# A nanobody against a Delphacidae MORN repeat protein

The starting design is a nanobody modelled with all three of its binding loops, CDR1 to CDR3, against MORN repeat-containing protein 5 from Delphacidae.

Target, possibly one domain of the protein: MTEINENVTPLKTSTECVDRGLFKFQNGDCYLGCFTANNKRELYREGFGKYFCNRPNGESYCGLWKKDNLISAKSITYKNKHTYKGELSNMRMVGEGIYTIPSIGDLHIVFEDNKPTDEIDLIDVNGYCWKGQCENDGVILYPLNHFKIFRKDSIIKRHSETKIQADAD

Starting nanobody: QVQLVESGGALVQPGGSLRLSCAASGFIFGLITLRWYRQAPGKEREWVAGMRLSYGRISYEDSVKGRFTISRDDARNTVYLQMNSLKPEDTAVYYCNVYTPDDYWGQGTQVTVSS

Folding the sequences together gives this model.
């Protein structure tokens, strides 16, 4: 860390020199966001920014960058429209994150090197909650105990709150 | 509707203690991940500690380990941050956060450690 920071000389702020810019790469991809320069005038993505592929259904990588590496994703959108929010190490998912599959819901997962652990919760698209367990190559989901018909558990999905309050109408 | 309300911030002397509270209403409390962040003047907001309530997993930033303790009260939908052995560098506005795709934040509570 310290050795890498010594190679960066931000010149635009009073204490750190961080600029913003739009960059277009030879492959047509773009980066819009914060960057810095080292003493050799080499530019690095540094700070908040978005990298996006210039093609239909291209991926995007939005969040906090350090020395050209996305270390904290506000949102990664993959070609299949899945998304990831969470920490990264060497572009691999680590720690607590949210992996969203549009047709299924939000998977709250603790990752180890792109691999989910047994700490899995799913909030599905209908607002139902499931607890997950890793088994072999997959995840087994089982519902939380719902003996109460009108549990607030099913309204925590943001738009489900509207459905519950609409019932009061 | 969801709401996060922090409380308990105060002015204390170095070595003192404070307990912060985050009341989380409108959530399924046992299924959220609640995080504490802090922001000192002129600095970026930084993560301090977190609890994944569904599994009881607790984590702390290295500089606060052994001094800060997260706990929960499910009956009050509240997570606490007990801060002991406070130092001047702990001075900041402390925020609670519920970790979702669109994050929810409280208003913050000021902690000042000064002699």
């Amino acid at each position: 860390m310290t050795e890498i920071n010594e190679n960066v000389t931000p010149l635009k702020t009073s204490t750190e020199c961080v600029d913003r810019g739009l960059f277009k790469f030879q492959n047509g991809d773009c980066y819009l966001g914060c960057f810095t320069a080292n003493n050799k005038r080499e530019l690095y993505r540094e700070g908040f920014g978005k990298y996006f592929c210039n093609r239909p259904n291209g991926e995007s990588y939005c969040g906090l960058w350090k020395k050209d590496n996305l270390i904290s994703a506000k949102s990664i959108t993959y070609k299949n429209k899945h998304t990831y929010k969470g920490e990264l190490s060497n572009m691999r998912m680590v720690g607590e994150g949210i992996y969203t599959i549009p047709s299924i819901g939000d998977l709250h997962i603790v990752f180890e090197d792109n691999k989910p652990t047994d700490e899995i919760d799913l909030i599905d698209v209908n607002g139902y909650c499931w607890k997950g367990q890793c088994e072999n190559d997959g995840v087994i989901l089982y519902p939380l105990n719902h003996f109460k018909i009108f549990r607030k558990d099913s309204i925590i999905k943001r738009h489900s709150e509207t459905k519950i309050q609409a019932d009061a109408d | 509707q969801v709401q996060l309300v922090e409380s308990g911030g105060a002015l204390v002397q170095p070595g003192g203690s404070l307990r912060l509270s985050c009341a989380a209403s409108g959530f399924i409390f046992g299924l959220i991940t609640l995080r504490w962040y802090r922001q000192a003047p002129g600095k970026e907001r930084e993560w301090v500690a977190g609890m994944r309530l569904s599994y009881g997993r607790i984590s702390y930033e290295d500089s606060v380990k052994g001094r800060f303790t997260i706990s929960r009260d499910d009956a009050r939908n509240t997570v606490y941050l007990q801060m002991n052995s406070l130092k001047p560098e702990d001075t900041a506005v402390y925020y609670c956060n519920v970790y979702t795709p669109d994050d929810y934040w409280g208003q913050g509570t000021q902690v000042t450690v000064s002699s």

Numbering runs sequentially along each chain, without an antibody numbering scheme. The nanobody's CDR2 lies against the target's acidic Glu119 and Asp121, and CDR3 against the strand residues Lys85 and Ile98. On the CDR1 side, its Arg35 pairs with the target's Glu96.

All structures and outcomes here are computed, and none has been measured. Each step alters the nanobody and is compared with the baseline, the best design up to that point.

## The acidic patch and the Lys85 strand

Step 1 puts glycine in place of Ser54, a CDR2 residue that hydrogen-bonds to the target's Asp121. Predicted affinity falls. The nanobody shifts, Gly54 only grazes target Lys131, and binder Tyr55 settles against Asp121. That packing apparently cannot replace the serine's bond to the carboxylate.

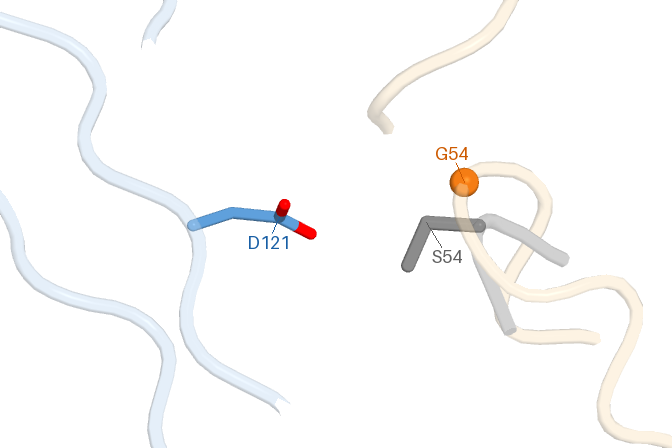
Glycine in place of Ser54 near Asp121, with the old side chain gray, the new residue orange and target residues blue. Throughout, dashed lines are the polar contacts of just the one model drawn; the discussion ignores those that don't recur across predictions.

Step 2 introduces valine in place of Phe27, serine in place of Thr33 and glutamate in place of Arg35, all in CDR1, with asparagine in place of Arg57 in CDR2. Phe27 has no steady contact, Thr33 brushes target Glu96, and the two arginines form salt bridges with Glu96 and Glu119, respectively. The variant ranks far lower and has no reliable pose. Removing two salt bridges and placing an acid opposite Glu96 is a plausible cause, though no change is isolated.

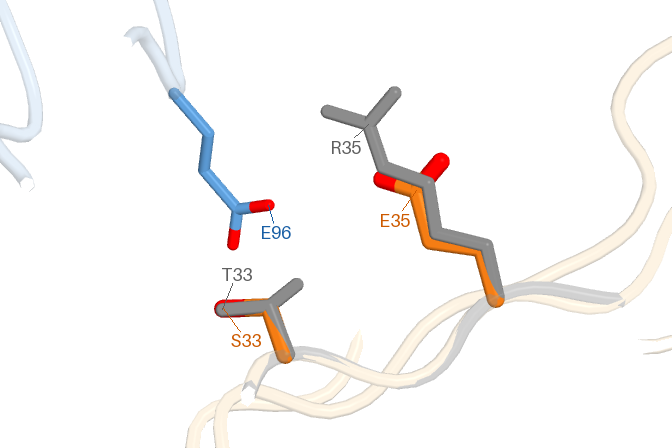
Glutamate in place of Arg35 and serine in place of Thr33 near target Glu96, overlaid on the baseline pose.

Step 3 tries phenylalanine in place of Pro101, a CDR3 residue that packs against target Ile98 and Asp106 and bonds through its backbone to Lys85. This is a poorer predicted binder. Phe101 keeps the bond and rests on Thr83, Lys85 and Ile98, but leaves Asp106. Proline's compact, rigid ring may suit the loop better.

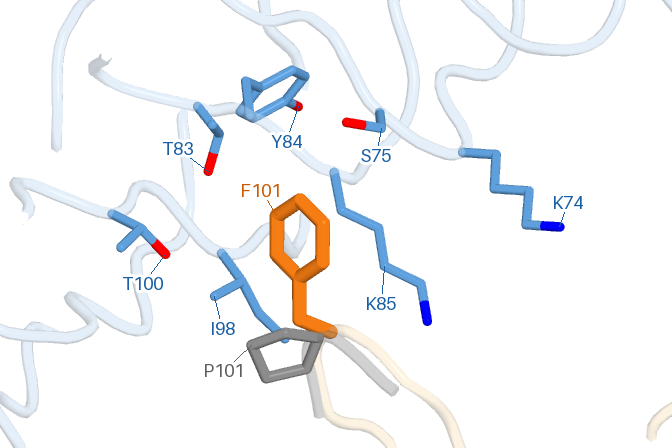
Phenylalanine in place of Pro101, with target Thr83, Lys85 and Ile98 among the residues drawn.

Step 4 places histidine in place of Arg57, which both packs and forms a salt bridge with target Glu119. The predicted loss is large, and the complex becomes uncertain. Histidine, shorter and mostly neutral, probably cannot sustain the ion pair.

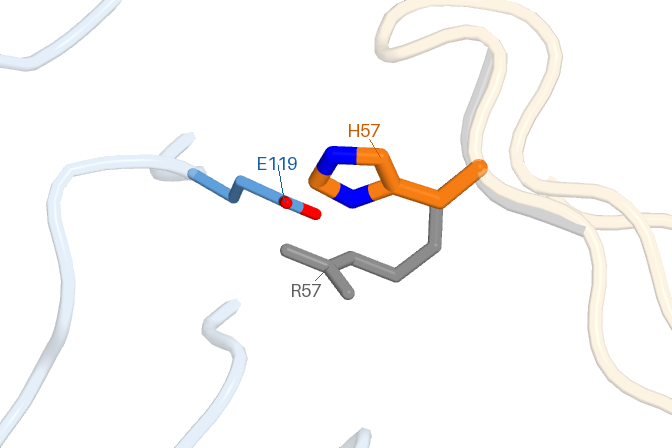
Histidine in place of Arg57 near target Glu119, overlaid on the baseline pose.

Step 5 uses alanine in place of Asp103, the CDR3 salt-bridge partner of target Lys85. The design is expected to be a much weaker binder. No dependable pose emerges, which suggests that this carboxylate helps anchor the loop.

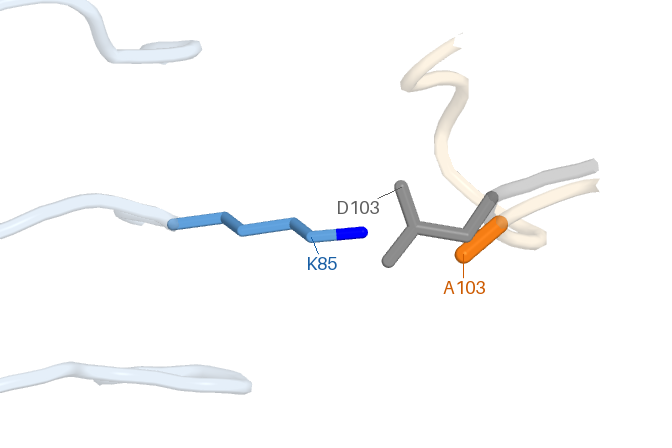
Alanine in place of Asp103 near target Lys85, overlaid on the baseline pose.

Step 6 puts glycine in place of the neighboring Tyr104, which makes no lasting contact with the target. It ranks far lower, with its placement unresolved. Contacts do not explain this, although the tyrosine may support the shape of CDR3.

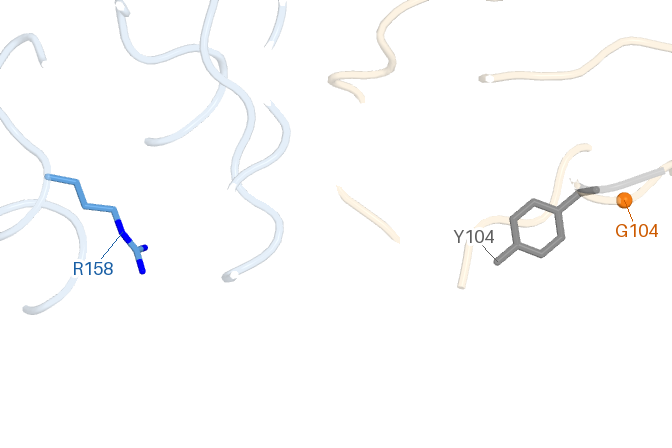
Glycine in place of Tyr104, shown with target Arg158.

Step 7 tries glutamate in place of Asp103, keeping the negative charge that pairs with target Lys85. Predicted affinity falls sharply, and the pose is unreliable. Charge alone seems insufficient: one extra methylene may misplace the carboxylate or disturb the loop.

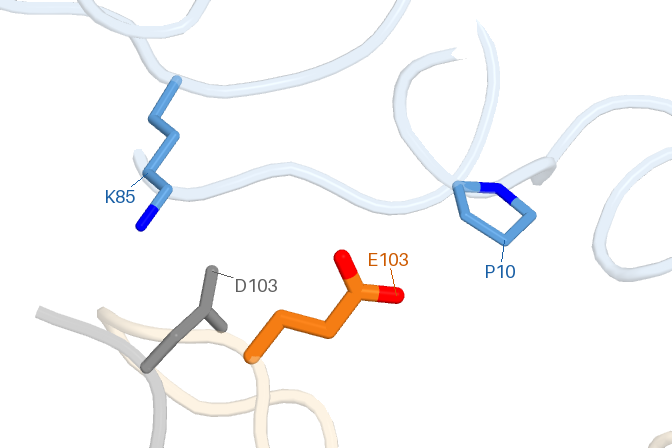
Glutamate in place of Asp103, shown with target Pro10 and Lys85.

Step 8 puts threonine in place of Asp103, setting a short polar group at the salt bridge to target Lys85. This is a much poorer predicted binder, with no settled pose. Taken together, the three replacements suggest that the position needs both aspartate's charge and its geometry.

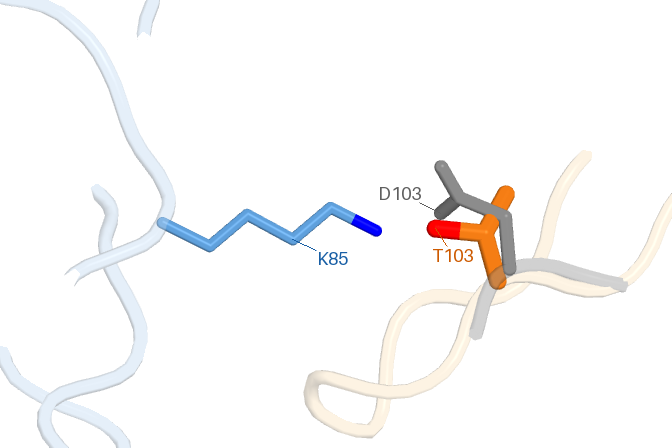
Threonine in place of Asp103 near target Lys85, overlaid on the baseline pose.

## Contacts across the three loops

Step 9 combines phenylalanine in place of Leu31, lysine in place of Arg35, histidine in place of Arg52 and phenylalanine in place of Tyr55. CDR1's Leu31 rests on target Cys129 and Leu144, while Arg35 pairs with Glu96. In CDR2, Arg52 forms salt bridges with Glu119 and Asp121 and bonds to the backbone of His108 and Glu119. Tyr55 bonds to the backbone of Asp118 and Ile120. The variant ranks far lower and cannot be placed with confidence. These similar-looking replacements probably disrupt several precise polar contacts, but their separate effects are unknown.

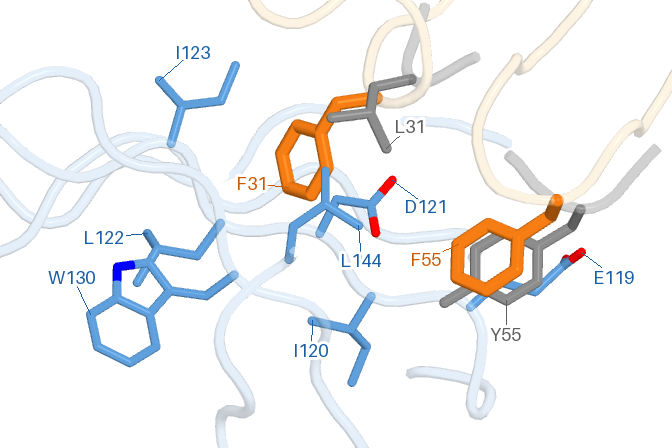
Phenylalanine in place of both Tyr55 and Leu31, with target Glu119, Ile120, Asp121 and Leu144.

Step 10 brings isoleucine in place of Phe27, phenylalanine in place of Tyr99, arginine in place of Asp102 and threonine in place of Asp103. Phe27 has no steady partner. In CDR3, Tyr99 packs on target Lys85, Gly97 and Ile98 and bonds to the Lys85 backbone, while Asp102 grazes that lysine and Asp103 pairs with it. A large predicted loss follows, without a trustworthy pose. Thr103 did comparable harm alone, so little can be inferred about the other changes.

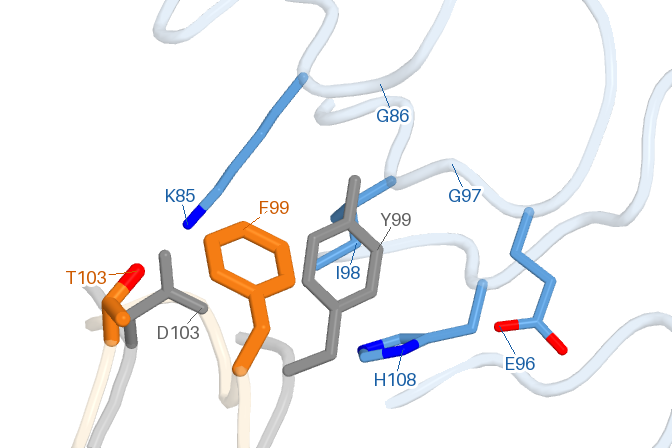
Phenylalanine in place of Tyr99 and threonine in place of Asp103 near target Lys85 and Ile98, overlaid on the baseline pose.

Step 11 has isoleucine in place of Leu31, leucine in place of Arg52, serine in place of Arg57 and threonine in place of Tyr99. The old residues meet, respectively, the target's Cys129 and Leu144, the acidic pair, Glu119, and the strands around Lys85. It is expected to be a far weaker binder, and its pose is undetermined. Losing two positive charges at the acidic patch is a likely contributor.

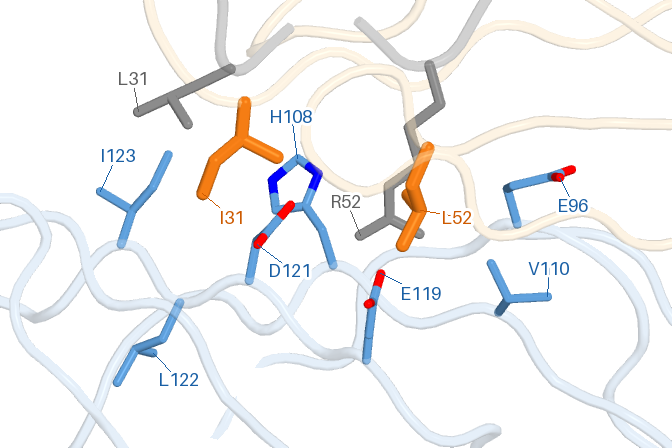
Leucine in place of Arg52 and isoleucine in place of Leu31, with target Glu119, Asp121 and Ile123.

Step 12 tests tyrosine in place of Ser54, the hydrogen-bond partner of target Asp121. The design ranks lower. The pose moves, Tyr54 packs on target Leu144, and binder Arg52 meets Glu96. Like glycine, tyrosine loses the Asp121 bond, so the hydroxyl probably needs to be on a short side chain.

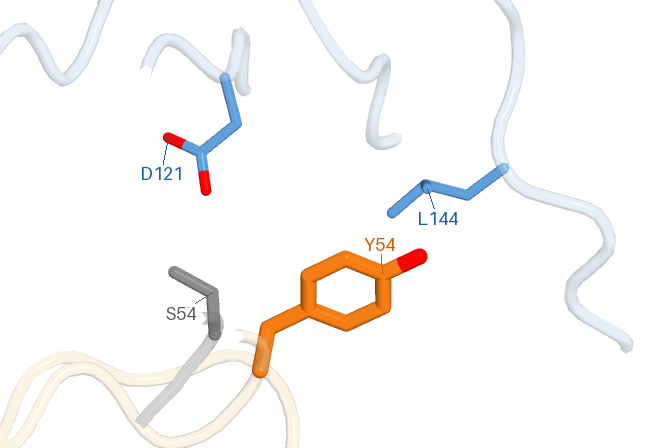
Tyrosine in place of Ser54, shown with target Asp121 and Leu144.

Step 13 makes one change, phenylalanine in place of Tyr99, which lies on target Lys85, Gly97 and Ile98 and bonds to the Lys85 backbone. Predicted affinity rises, and this becomes the baseline. The bond disappears, but the ring keeps its packing and adds Glu96. Binder Thr33 now packs on Glu96 too, and Arg52 gains a salt bridge to it. Removing the hydroxyl may let the nanobody seat more closely on this strand.

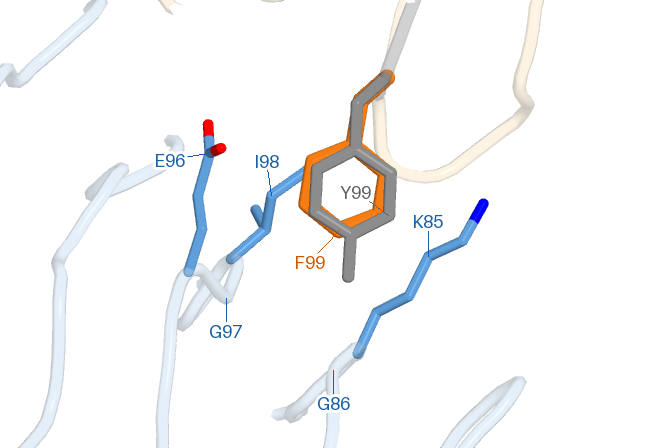
Phenylalanine in place of Tyr99, shown with target Lys85, Glu96, Gly97 and Ile98.

Step 14 introduces leucine in place of Ile28, leucine in place of Arg52, glutamine in place of Phe99 and asparagine in place of Asp102. Ile28 in CDR1 brushes target Cys129, Arg52 pairs with Glu96 and Asp121, Phe99 covers Lys85 and Glu96 to Ile98, and Asp102 has no steady contact. Predicted affinity drops steeply, leaving no reliable pose. Loss of the arginine's network, the aromatic packing or both could account for it.

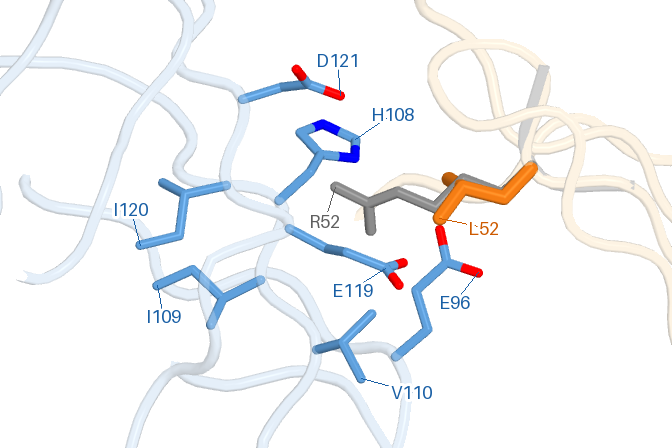
Leucine in place of Arg52 near target Glu96, Glu119 and Asp121, overlaid on the baseline pose.

## CDR1, CDR2 and their neighbors

Step 15 puts proline in place of Gly30 in CDR1, together with arginine in place of Tyr55, aspartate in place of Gly56 and threonine in place of Ile58 in CDR2. Only Tyr55 has steady contacts, packing on target Glu119 and bonding to the Ile120 backbone. The result is a better predicted binder, and all four changes join Phe99 in the baseline.

In a shifted pose, Pro30 packs on target Ile123, Cys129 and Arg151. Arg55 retains the tyrosine's contacts and adds a salt bridge to Asp121, despite approaching the like charge of Lys131. Asp56 only grazes Lys152, and Thr58 has no steady partner. Binder Leu31 moves from Cys129 to Ile149 and Phe150, Ile32 reaches His108, and Arg52 leaves Val110. The new packing and ion pair are plausible reasons, but no single change can take the credit.

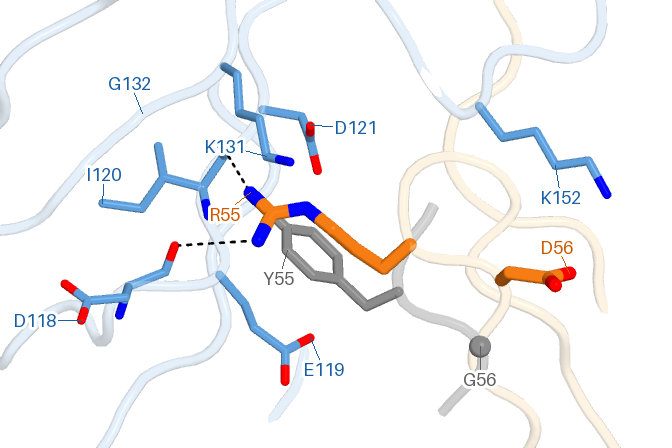
Arginine in place of Tyr55 and aspartate in place of Gly56, with target Glu119, Asp121, Lys131 and Lys152.

Step 16 tries alanine in place of Ser54, which still bonds to target Asp121. This brings a predicted loss. Ala54 merely packs against the aspartate, and as the pose shifts, binder Leu31 leaves Ile149 and Phe150 while Ile32 meets Cys129. All three replacements of this serine lose the bond and move the nanobody, suggesting that it sets the alignment.

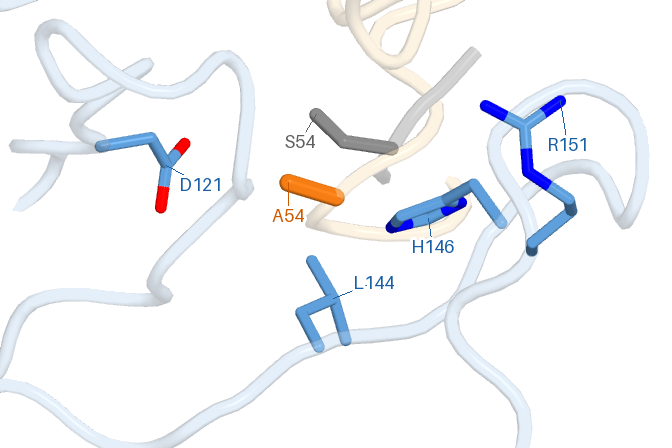
Alanine in place of Ser54, shown with target Asp121, Leu144, His146 and Arg151.

Step 17 combines threonine in place of Arg52, glutamine in place of Leu53, histidine in place of Phe99 and threonine in place of Pro101. Arg52 pairs with target Glu96, Glu119 and Asp121, and Leu53 rests on Phe150. Phe99 and Pro101 both contact Lys85 and Ile98. The variant ranks far lower, with no dependable pose. Removing a central charge while making three nonpolar contacts more polar probably costs too much.

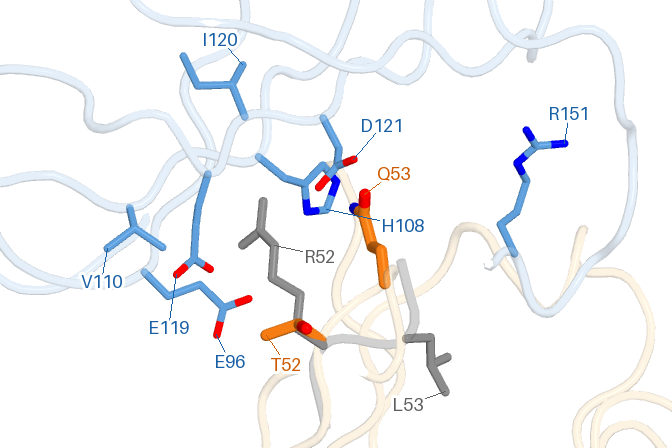
Threonine in place of Arg52 and glutamine in place of Leu53 near target Glu96, Glu119 and Asp121, overlaid on the baseline pose.

## What the target favors

The best design comes from step 15 and carries Pro30, Arg55, Asp56, Thr58 and Phe99. It ranks far higher than the start, and its interface is predicted with confidence.

Final nanobody: QVQLVESGGALVQPGGSLRLSCAASGFIFPLITLRWYRQAPGKEREWVAGMRLSRDRTSYEDSVKGRFTISRDDARNTVYLQMNSLKPEDTAVYYCNVFTPDDYWGQGTQVTVSS

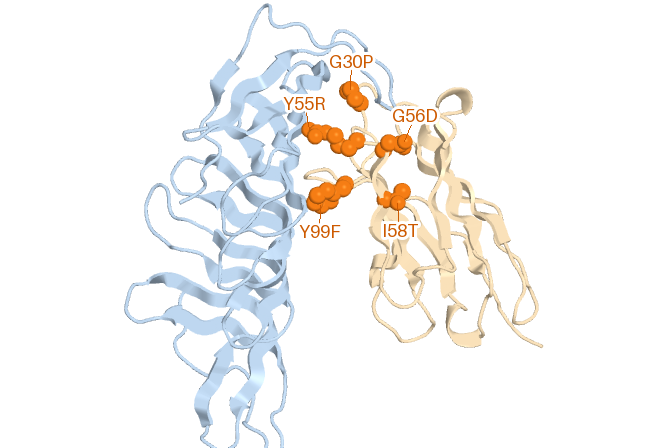
The final complex, with the target pale blue, the binder pale orange and the changed side chains as orange spheres.

The predictions favor arginines facing the target's Glu96, Glu119 and Asp121, supplied here by binder positions 35, 52, 55 and 57, with a small hydroxyl at 54 bonded to Asp121. Of these arginines, only Arg57 is tested alone. At the target's Lys85 and Ile98, they favor aspartate at 103, proline at 101 and phenylalanine over tyrosine at 99. Nonpolar Pro30, Leu31, Ile32 and Leu53 pack around target Ile123, Ile149 and Phe150, with help from the framework, though their individual worth is untested.

The changes to avoid, on these predictions, are removing positive charge from the residues facing the acidic patch, altering the length or charge of Asp103, and replacing Ser54 or Pro101. Tyr104 is also best retained, despite having no steady contact with the target.